# Fitting a Minibinder to a Bacterial tRNA Deaminase

The surface this minibinder covers is mostly a helix lined with lysines, bordered by a strand, a loop and part of another helix. It belongs to bacterial tRNA-specific adenosine deaminase, an enzyme that converts adenosine to inosine in tRNA.

Target sequence: MKNDKYFMQIALKEAKKAQSQGEVPVGCIIVSGCGDILSRGYNLIEKRFDSTAHAELIAIRKLSKKIKSWRLDGTALYTTLQPCLMCMGAILNSRIAKLVYGAEDPTLQGTENLYKLQTIYPAACKLEIINNILRDDCSRILKSFFHTIRKKDVTS

The 65-residue starting binder: RYGRVVTDEDQDAFDAAYDAFFEFAEETYGEDISFEEYDRLFDSKEFLDAFKEKYPETYEKFLKR

Predicted starting complex, target first:
């Protein structure tokens, strides 16, 4: 049976790809209503010199190009880290039906920012949000990455 | 310090290599392995040697350290 943990594990594999290239390890997949994986993305900020090259935007752009539509109705987006405000806007504009994320980003103040988005974006009230899926695994890859970066800075 | 030029085709090849690595791990140890175990396998000489035997070009280009 394919459940939210199954899909988040796949997003984590994408995050590993980002980690191996020196990127903050965030991975993302977009899944159809019937459980097919429609696209994948991982952070490429450093590789592309692009502050917007987040896993979520990469996955959204890939899928939209593939199906030749900006509408991603009925899909679920799985990402290993709570989306930032930019990516939340992209998710809402794309009409994605469900957002599932693993680790919380302490800098984003949790659901309080979602409620503010809902007053600006009526579509945000229709977005199903599920958090803390494989939270420990998603947090651990981020902690491991930043621990490695700190050691390089000290020993370099 | 300067990075190599990275094209969409380079990223596709890199993605395929890592997908093959994950798939080989699942064939060897089963699909229930934890993400921590996948992570460990990137540093396992025994596993990397087995992967290299099956996928020598992929190993040399993307996984050789």
């Amino acid at each position: 049976m394919k459940n939210d943990k199954y899909f988040m594990q796949i997003a984590l594999k994408e995050a590993k790809k980002a980690q191996s290239q020196g990127e903050v390890p965030v991975g993302c997949i977009i899944v159809s209503g019937c459980g097919d994986i429609l696209s994948r993305g991982y952070n490429l900020i450093e590789k592309r010199f692009d502050s917007t090259a987040h896993a979520e935007l990469i996955a959204i752009r890939k899928l939209s190009k593939k199906i030749k539509s900006w509408r991603l109705d009925g899909t679920a987006l799985y990402t290993t880290l709570q989306p930032c405000l930019m990516c939340m806007g992209a998710i809402l504009n794309s009409r994605i039906a469900k957002l599932v994320y693993g680790a919380e980003d302490p800098t984003l103040q949790g659901t309080e920012n979602l409620y503010k988005l809902q007053t600006i974006y009526p579509a945000a009230c229709k977005l199903e949000i599920i958090n803390n899926i494989l939270r420990d695994d998603c947090s651990r890859i981020l902690k491991s990455f930043f621990h490695t970066i700190r050691k390089k800075d000290v020993t370099s | 310090r300067y990075g190599r030029v990275v094209t969409d085709e380079d990223q596709d090849a890199f993605d395929a290599a890592y997908d093959a690595f994950f798939e080989f791990a699942e064939e060897t140890y089963g699909e229930d392995i934890s993400f921590e175990e996948y992570d460990r396998l990137f540093d396992s000489k025994e596993f990397l040697d087995a992967f290299k035997e099956k996928y020598p070009e992929t190993y040399e280009k993307f996984l050789k350290r």

The binder's first helix runs along the target's Lys13, Lys17, Ser20 and Gln21 and reaches its Tyr42. The second helix faces the target's Leu12, Lys16 and Ile141. Each design below makes one replacement in the binder and is compared with the running best. All structures are computer models, and the effects on binding are predicted from their interfaces rather than measured.

## Along the two binder helices

The first design makes the replacement Phe35Ala in the second helix, where the phenylalanine rests against the target's Leu12, Lys16 and Ile141. This is predicted to diminish binding sharply, and the model no longer places the binder with confidence. Leucine, isoleucine and the carbon stem of a lysine make a greasy surface, which alanine's methyl group is probably too small to cover.

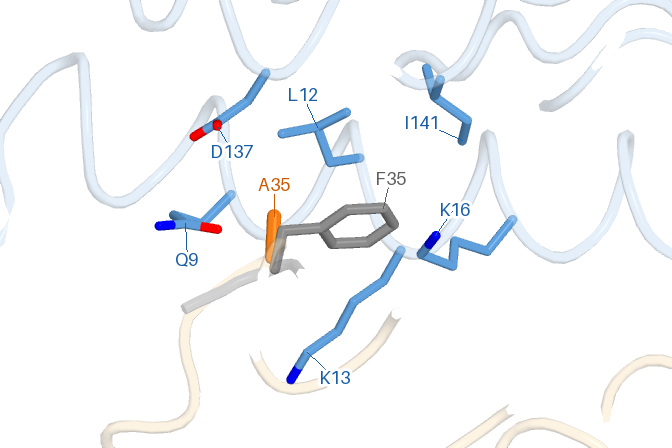
Phe35Ala near the target's Leu12, Lys16 and Ile141, with the old side chain in gray, the new one in orange and target residues in blue. Only one of the repeated predictions is pictured each time, with dashes for its possible hydrogen bonds; the discussion ignores those that don't recur across predictions.

Glu26Ala, in the first helix, replaces a glutamate that forms a salt bridge with the target's Lys13. The change is predicted to boost binding, and it becomes the running best. Alanine makes no lasting contact, but the binder's Phe35 now touches the target's Lys13 and hydrogen-bonds through its backbone to Gln9. The salt bridge seems dispensable in this setting, perhaps because the binder can settle a little differently without it.

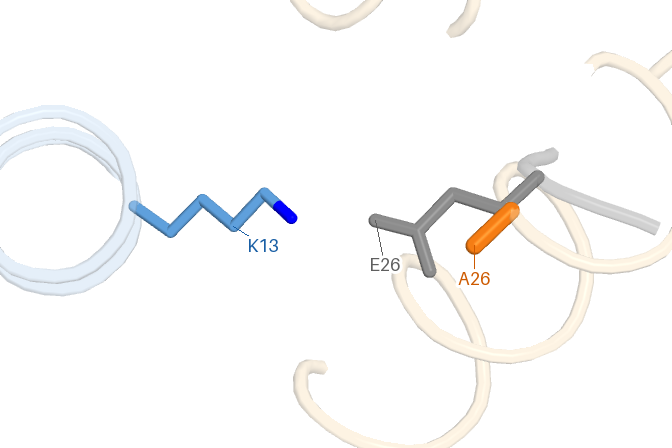
Glu26Ala beside the target's Lys13.

Next comes Gln11Trp, at a glutamine that hydrogen-bonds to the target's Gln21 and Tyr42. The prediction is that this is damaging. Tryptophan lies against the target's Gln21, Leu44 and Lys47, and the binder's Phe14 and Asp15 gain contacts too, but both of the glutamine's hydrogen bonds are gone. Extra bulk appears to be a poor trade for polar pairing here.

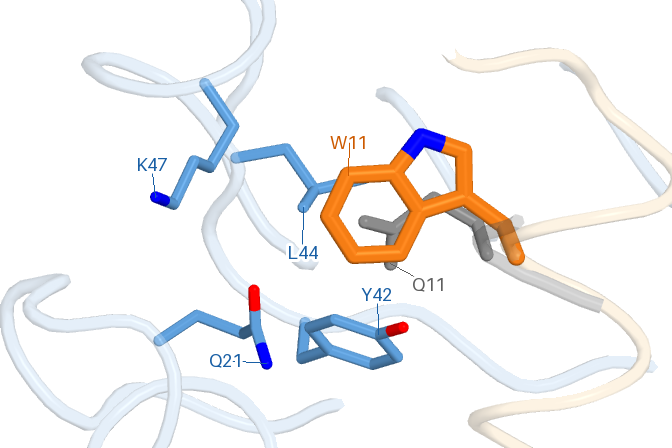
Gln11Trp among the target's Gln21, Tyr42, Leu44 and Lys47.

The binder's Tyr18 lies over the target's Lys17 and Ser20 and hydrogen-bonds to the serine. Tyr18Leu is predicted to be severely damaging, leaving the complex without a reliable arrangement. Leucine is hydrophobic, but has neither a broad ring nor a hydroxyl group. Either could matter, and this replacement cannot separate them.

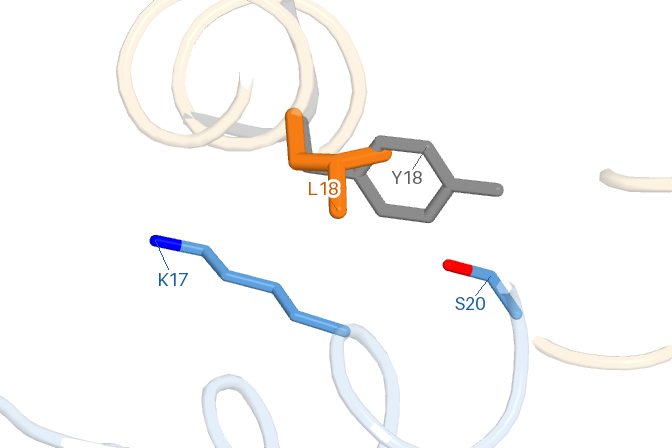
Tyr18Leu next to the target's Lys17 and Ser20.

One helical turn away, Phe14Ser replaces a ring that leans on the target's Lys17 and Gln21. Predicted binding diminishes. Serine only grazes the target's Gln21 and Tyr42. Despite some new contacts nearby, the binder's Gln11 loses its hydrogen bond to Gln21, and its Phe22 loses touch with the target's Lys16. The ring probably helps seat the whole helix as well as covering its own patch.

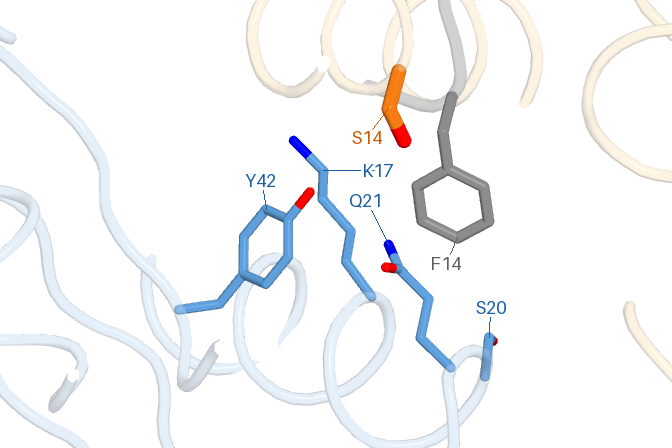
Phe14Ser with the target's Lys17, Ser20, Gln21 and Tyr42.

Phe35Asn returns to the second helix. In the running best, this phenylalanine contacts the target's Gln9, Leu12, Lys13, Lys16 and Ile141, with a backbone hydrogen bond to Gln9. Asparagine is predicted to diminish binding greatly, and no dependable docking emerges. It is larger than alanine but polar, so the two results together suggest that the site needs a substantial nonpolar side chain.

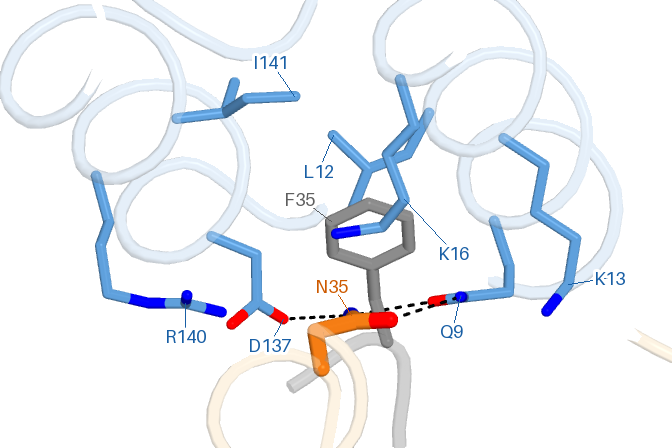
Phe35Asn facing the target's Gln9, Leu12, Lys13, Lys16 and Ile141.

On the same helix, Tyr38Leu replaces a tyrosine touching the target's Gln9 and Lys13. This is predicted to be advantageous, and the new running best carries both Ala26 and Leu38. Leucine keeps only the Lys13 contact. The binder's Phe35 gains a contact with the target's Asp137, while giving up its Lys13 contact and its hydrogen bond to Gln9. A smaller neighbor may let that ring sit more comfortably, though the contacts alone do not make the benefit obvious.

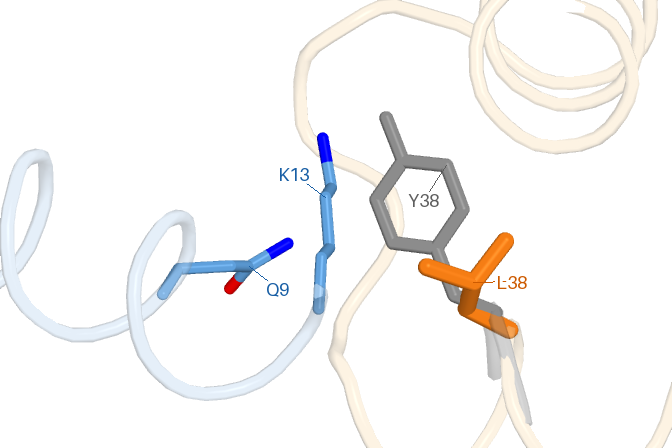
Tyr38Leu beside the target's Gln9 and Lys13.

## The first helix's near end and the connecting loop

Gln11Glu puts a charge on the glutamine that hydrogen-bonds to the target's Gln21 and Tyr42 and now also touches Leu44. The replacement is predicted to be tolerated, with little change, so the running best keeps glutamine. Glutamate trades those contacts for a salt bridge to the target's Arg48, while the binder's Asp8 loses its own bridge to that arginine. One acid seems simply to take over from another.

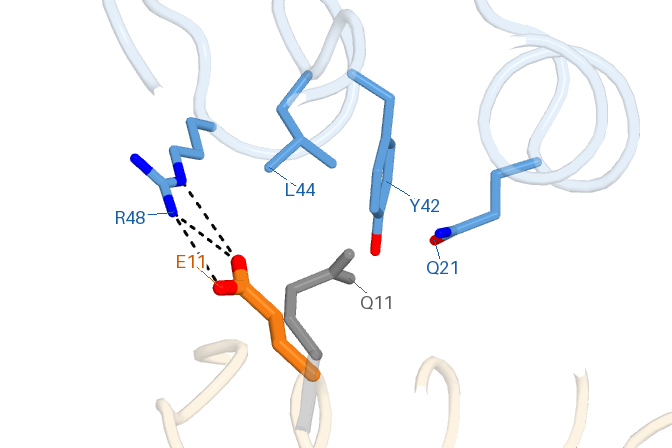
Gln11Glu among the target's Gln21, Tyr42, Leu44 and Arg48.

The binder's Glu31 sits in the loop connecting the first two helices and has no persistent contact with the target. Glu31Pro is predicted to be highly damaging. Proline makes no contact either, and the only loss is between the binder's Phe35 and the target's Asp137, which hardly explains so large an effect. Proline restricts backbone angles, so it may distort the loop that positions the second helix.

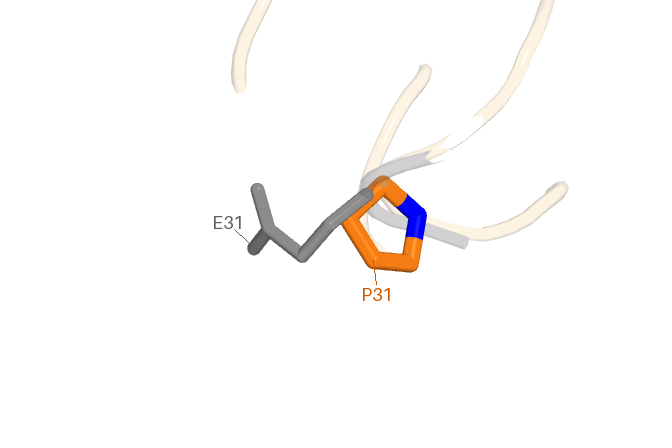
Glu31Pro, with no target residue close enough to be drawn.

Gln11Gly removes the side chain that reaches the target's Gln21, Tyr42 and Leu44. Binding is predicted to diminish. Glycine merely brushes Tyr42, and the binder's Val6 loses contact with the target's Lys47, although Phe35 regains its backbone bond to the target's Gln9. Glycine also tends to loosen helices. Taken with tryptophan and glutamate, this suggests that position 11 suits a medium-sized side chain able to find a polar partner.

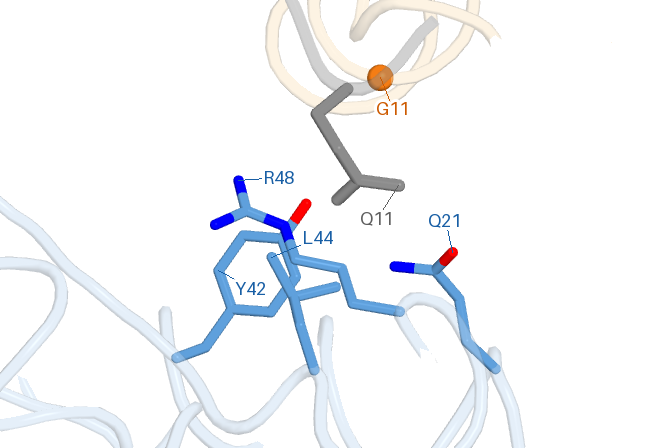
Gln11Gly with the target's Gln21, Tyr42, Leu44 and Arg48.

## Across the lysine-rich helix

Asp39Pro changes a residue in the binder's second helix that forms a salt bridge with the target's Lys16. A steep drop in binding is predicted, and the binder's placement becomes uncertain. Proline removes the charge and also lacks the backbone NH that helical hydrogen bonding uses. The damage could come from either, so it does not establish how much the bridge alone is worth.

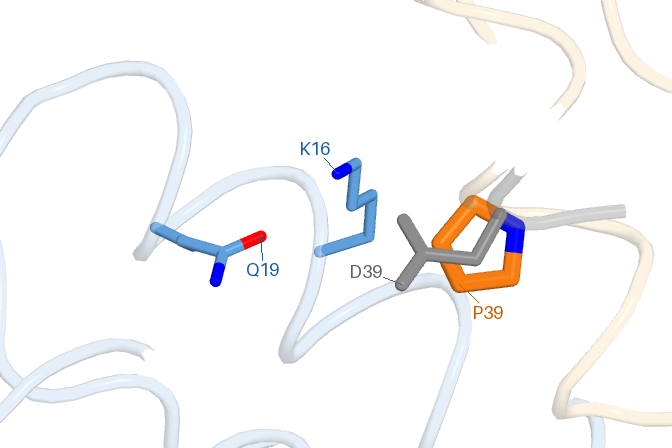
Asp39Pro, laid onto the earlier design's pose, near the target's Lys16 and Gln19.

The binder's Asp19 forms salt bridges with the target's Lys17 and Arg40, while sitting near the like-charged Glu14. Asp19Tyr is predicted to be very damaging, and the model finds no convincing way to seat the binder. Any relief from repulsion is likely outweighed by losing the bridges, by crowding a large ring into a charged spot, or by both.

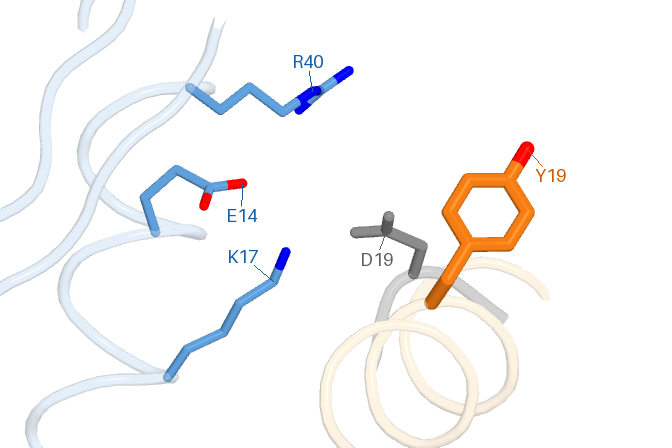
Asp19Tyr among the target's Glu14, Lys17 and Arg40.

Ala26Glu puts the original glutamate back in place of an alanine that has no regular target partner. This is predicted to boost binding, so the running best now carries Glu26 with Leu38. The salt bridge to the target's Lys13 returns, and Leu38 loses contact with that lysine. The binder's Phe35 regains its backbone bond to the target's Gln9, and its Val5 meets the target's Arg48.

Alanine is thus favored alongside Tyr38, and glutamate alongside Leu38. Positions 26 and 38 can both reach the target's Lys13, so the preference at one may depend on the other. Variation between predictions could also contribute.

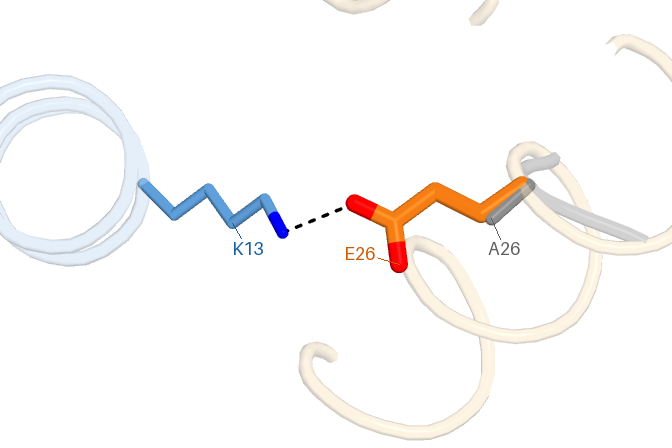
Ala26Glu beside the target's Lys13.

Ala20Leu enlarges a first-helix residue that makes no sustained contact with the target. Predicted binding is essentially unchanged, and the running best keeps alanine. Leucine finds no partner either, and the distant contact between the binder's Val5 and the target's Arg48 drops out. The added hydrophobic surface probably has nothing on the target to cover.

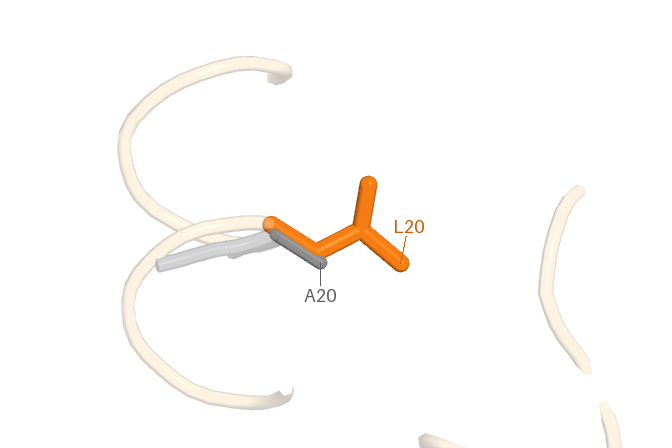
Ala20Leu, with no target residue near enough to appear.

The binder's Phe22 lies against the target's Lys13 and Lys16. With Phe22Leu, binding is predicted to diminish drastically, and there is no trustworthy model of the complex. A flat aromatic ring can cover the long stems of lysines and interact favorably with their positive charges. The smaller, branched leucine probably cannot do the same job.

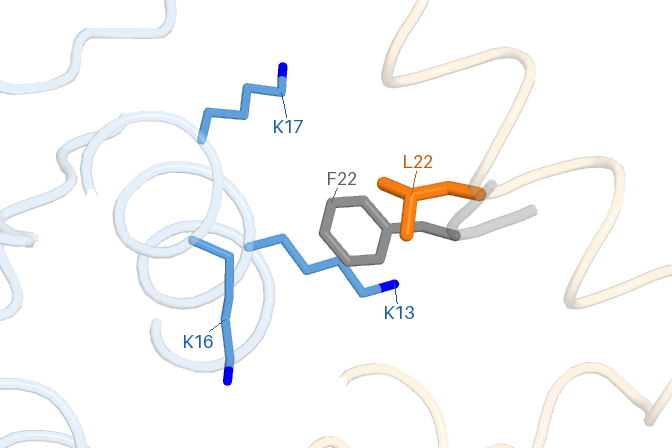
Phe22Leu facing the target's Lys13, Lys16 and Lys17.

Phe14Glu offers an acid in place of the ring resting on the target's Lys17 and Gln21. The swap is predicted to be damaging. Glutamate touches Gln21 but forms no salt bridge with Lys17, and the binder's Val5 and Val6 lose their contacts with the target's Lys47 and Arg48. As with serine, a polar group seems unable to replace the ring's broad packing, even with an opposite charge nearby.

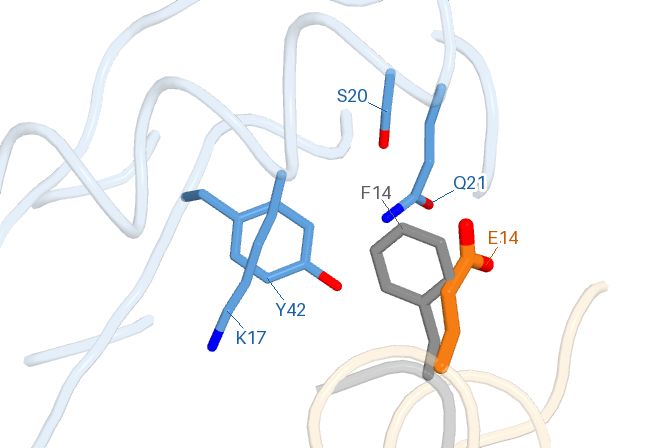
Phe14Glu with the target's Lys17, Ser20, Gln21 and Tyr42.

## The loops at the edges

Val6Leu lengthens a residue in the binder's opening loop that touches the target's Lys47 and hydrogen-bonds through its backbone to Arg48. This is predicted to be roughly neutral, and valine stays. Leucine still touches Lys47, and the backbone bond moves to that lysine. The binder's Gln11 also gains contact with Lys47, while its Val5 and Asp8 let go of Arg48. This edge appears to allow several similarly good arrangements.

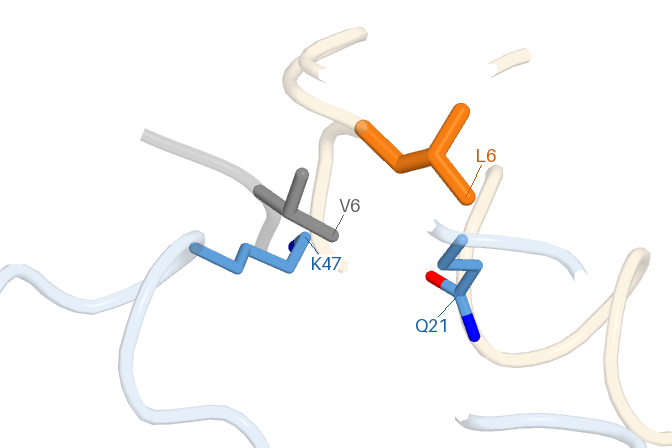
Val6Leu near the target's Gln21 and Lys47, with the old binder laid onto the new pose.

Ser34Tyr replaces a loop serine, just before the second helix, that only skims the target's Gln9. It is predicted to diminish binding. Tyrosine makes no better contact with Gln9. The binder's Phe35 loses its backbone bond to that glutamine and its contact with the target's Asp137, and Val6 loses its backbone bond to the target's Arg48. Serine often caps the start of a helix, so replacing it may unsettle the neighboring Phe35.

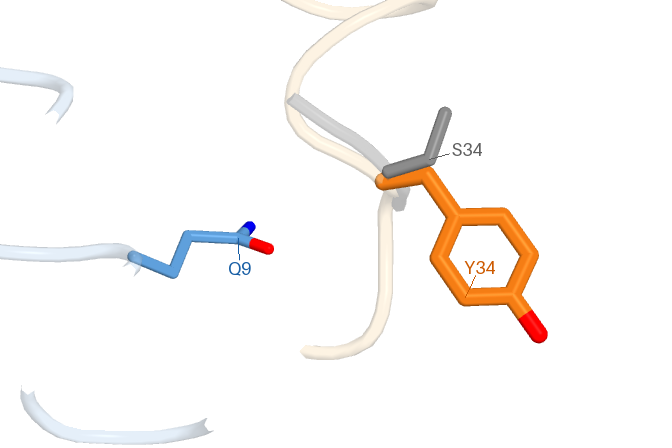
Ser34Tyr beside the target's Gln9.

## What this surface asks of a binder

The overall best design is: RYGRVVTDEDQDAFDAAYDAFFEFAEETYGEDISFEELDRLFDSKEFLDAFKEKYPETYEKFLKR

Because position 26 returns to glutamate, it differs from the start only by Tyr38Leu. It is nevertheless predicted to bind far better, and its interface is modelled with confidence.

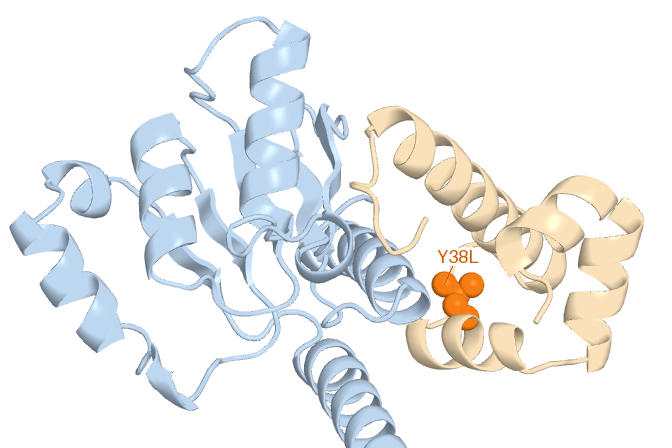
The final complex, with the target in pale blue, the binder in pale orange and the side chain that differs from the start as orange spheres.

The predictions favor aromatic rings at the heart of the interface. The binder's Phe14 and Tyr18 cover the target's Lys17 and the nearby Ser20 and Gln21. Its Phe22 lies across the target's Lys13 and Lys16, and its Phe35 covers the patch around the target's Leu12 and Ile141. Position 38 is the exception, with leucine favored over tyrosine.

Around those rings, the models favor keeping the binder's acids paired with the target's lysines: Asp19 with Lys17, Asp39 with Lys16 and, when Leu38 is present, Glu26 with Lys13. Binder position 11 suits glutamine or glutamate, while positions 6 and 20 accept leucine without predicted gain.

The predictions argue against smaller or polar substitutes for the central rings, bulky aromatics at binder positions 11, 19 and 34, glycine at 11, and proline at 31 or 39. They favor preserving the loop leading into the second helix, even where its side chains make little contact with the target.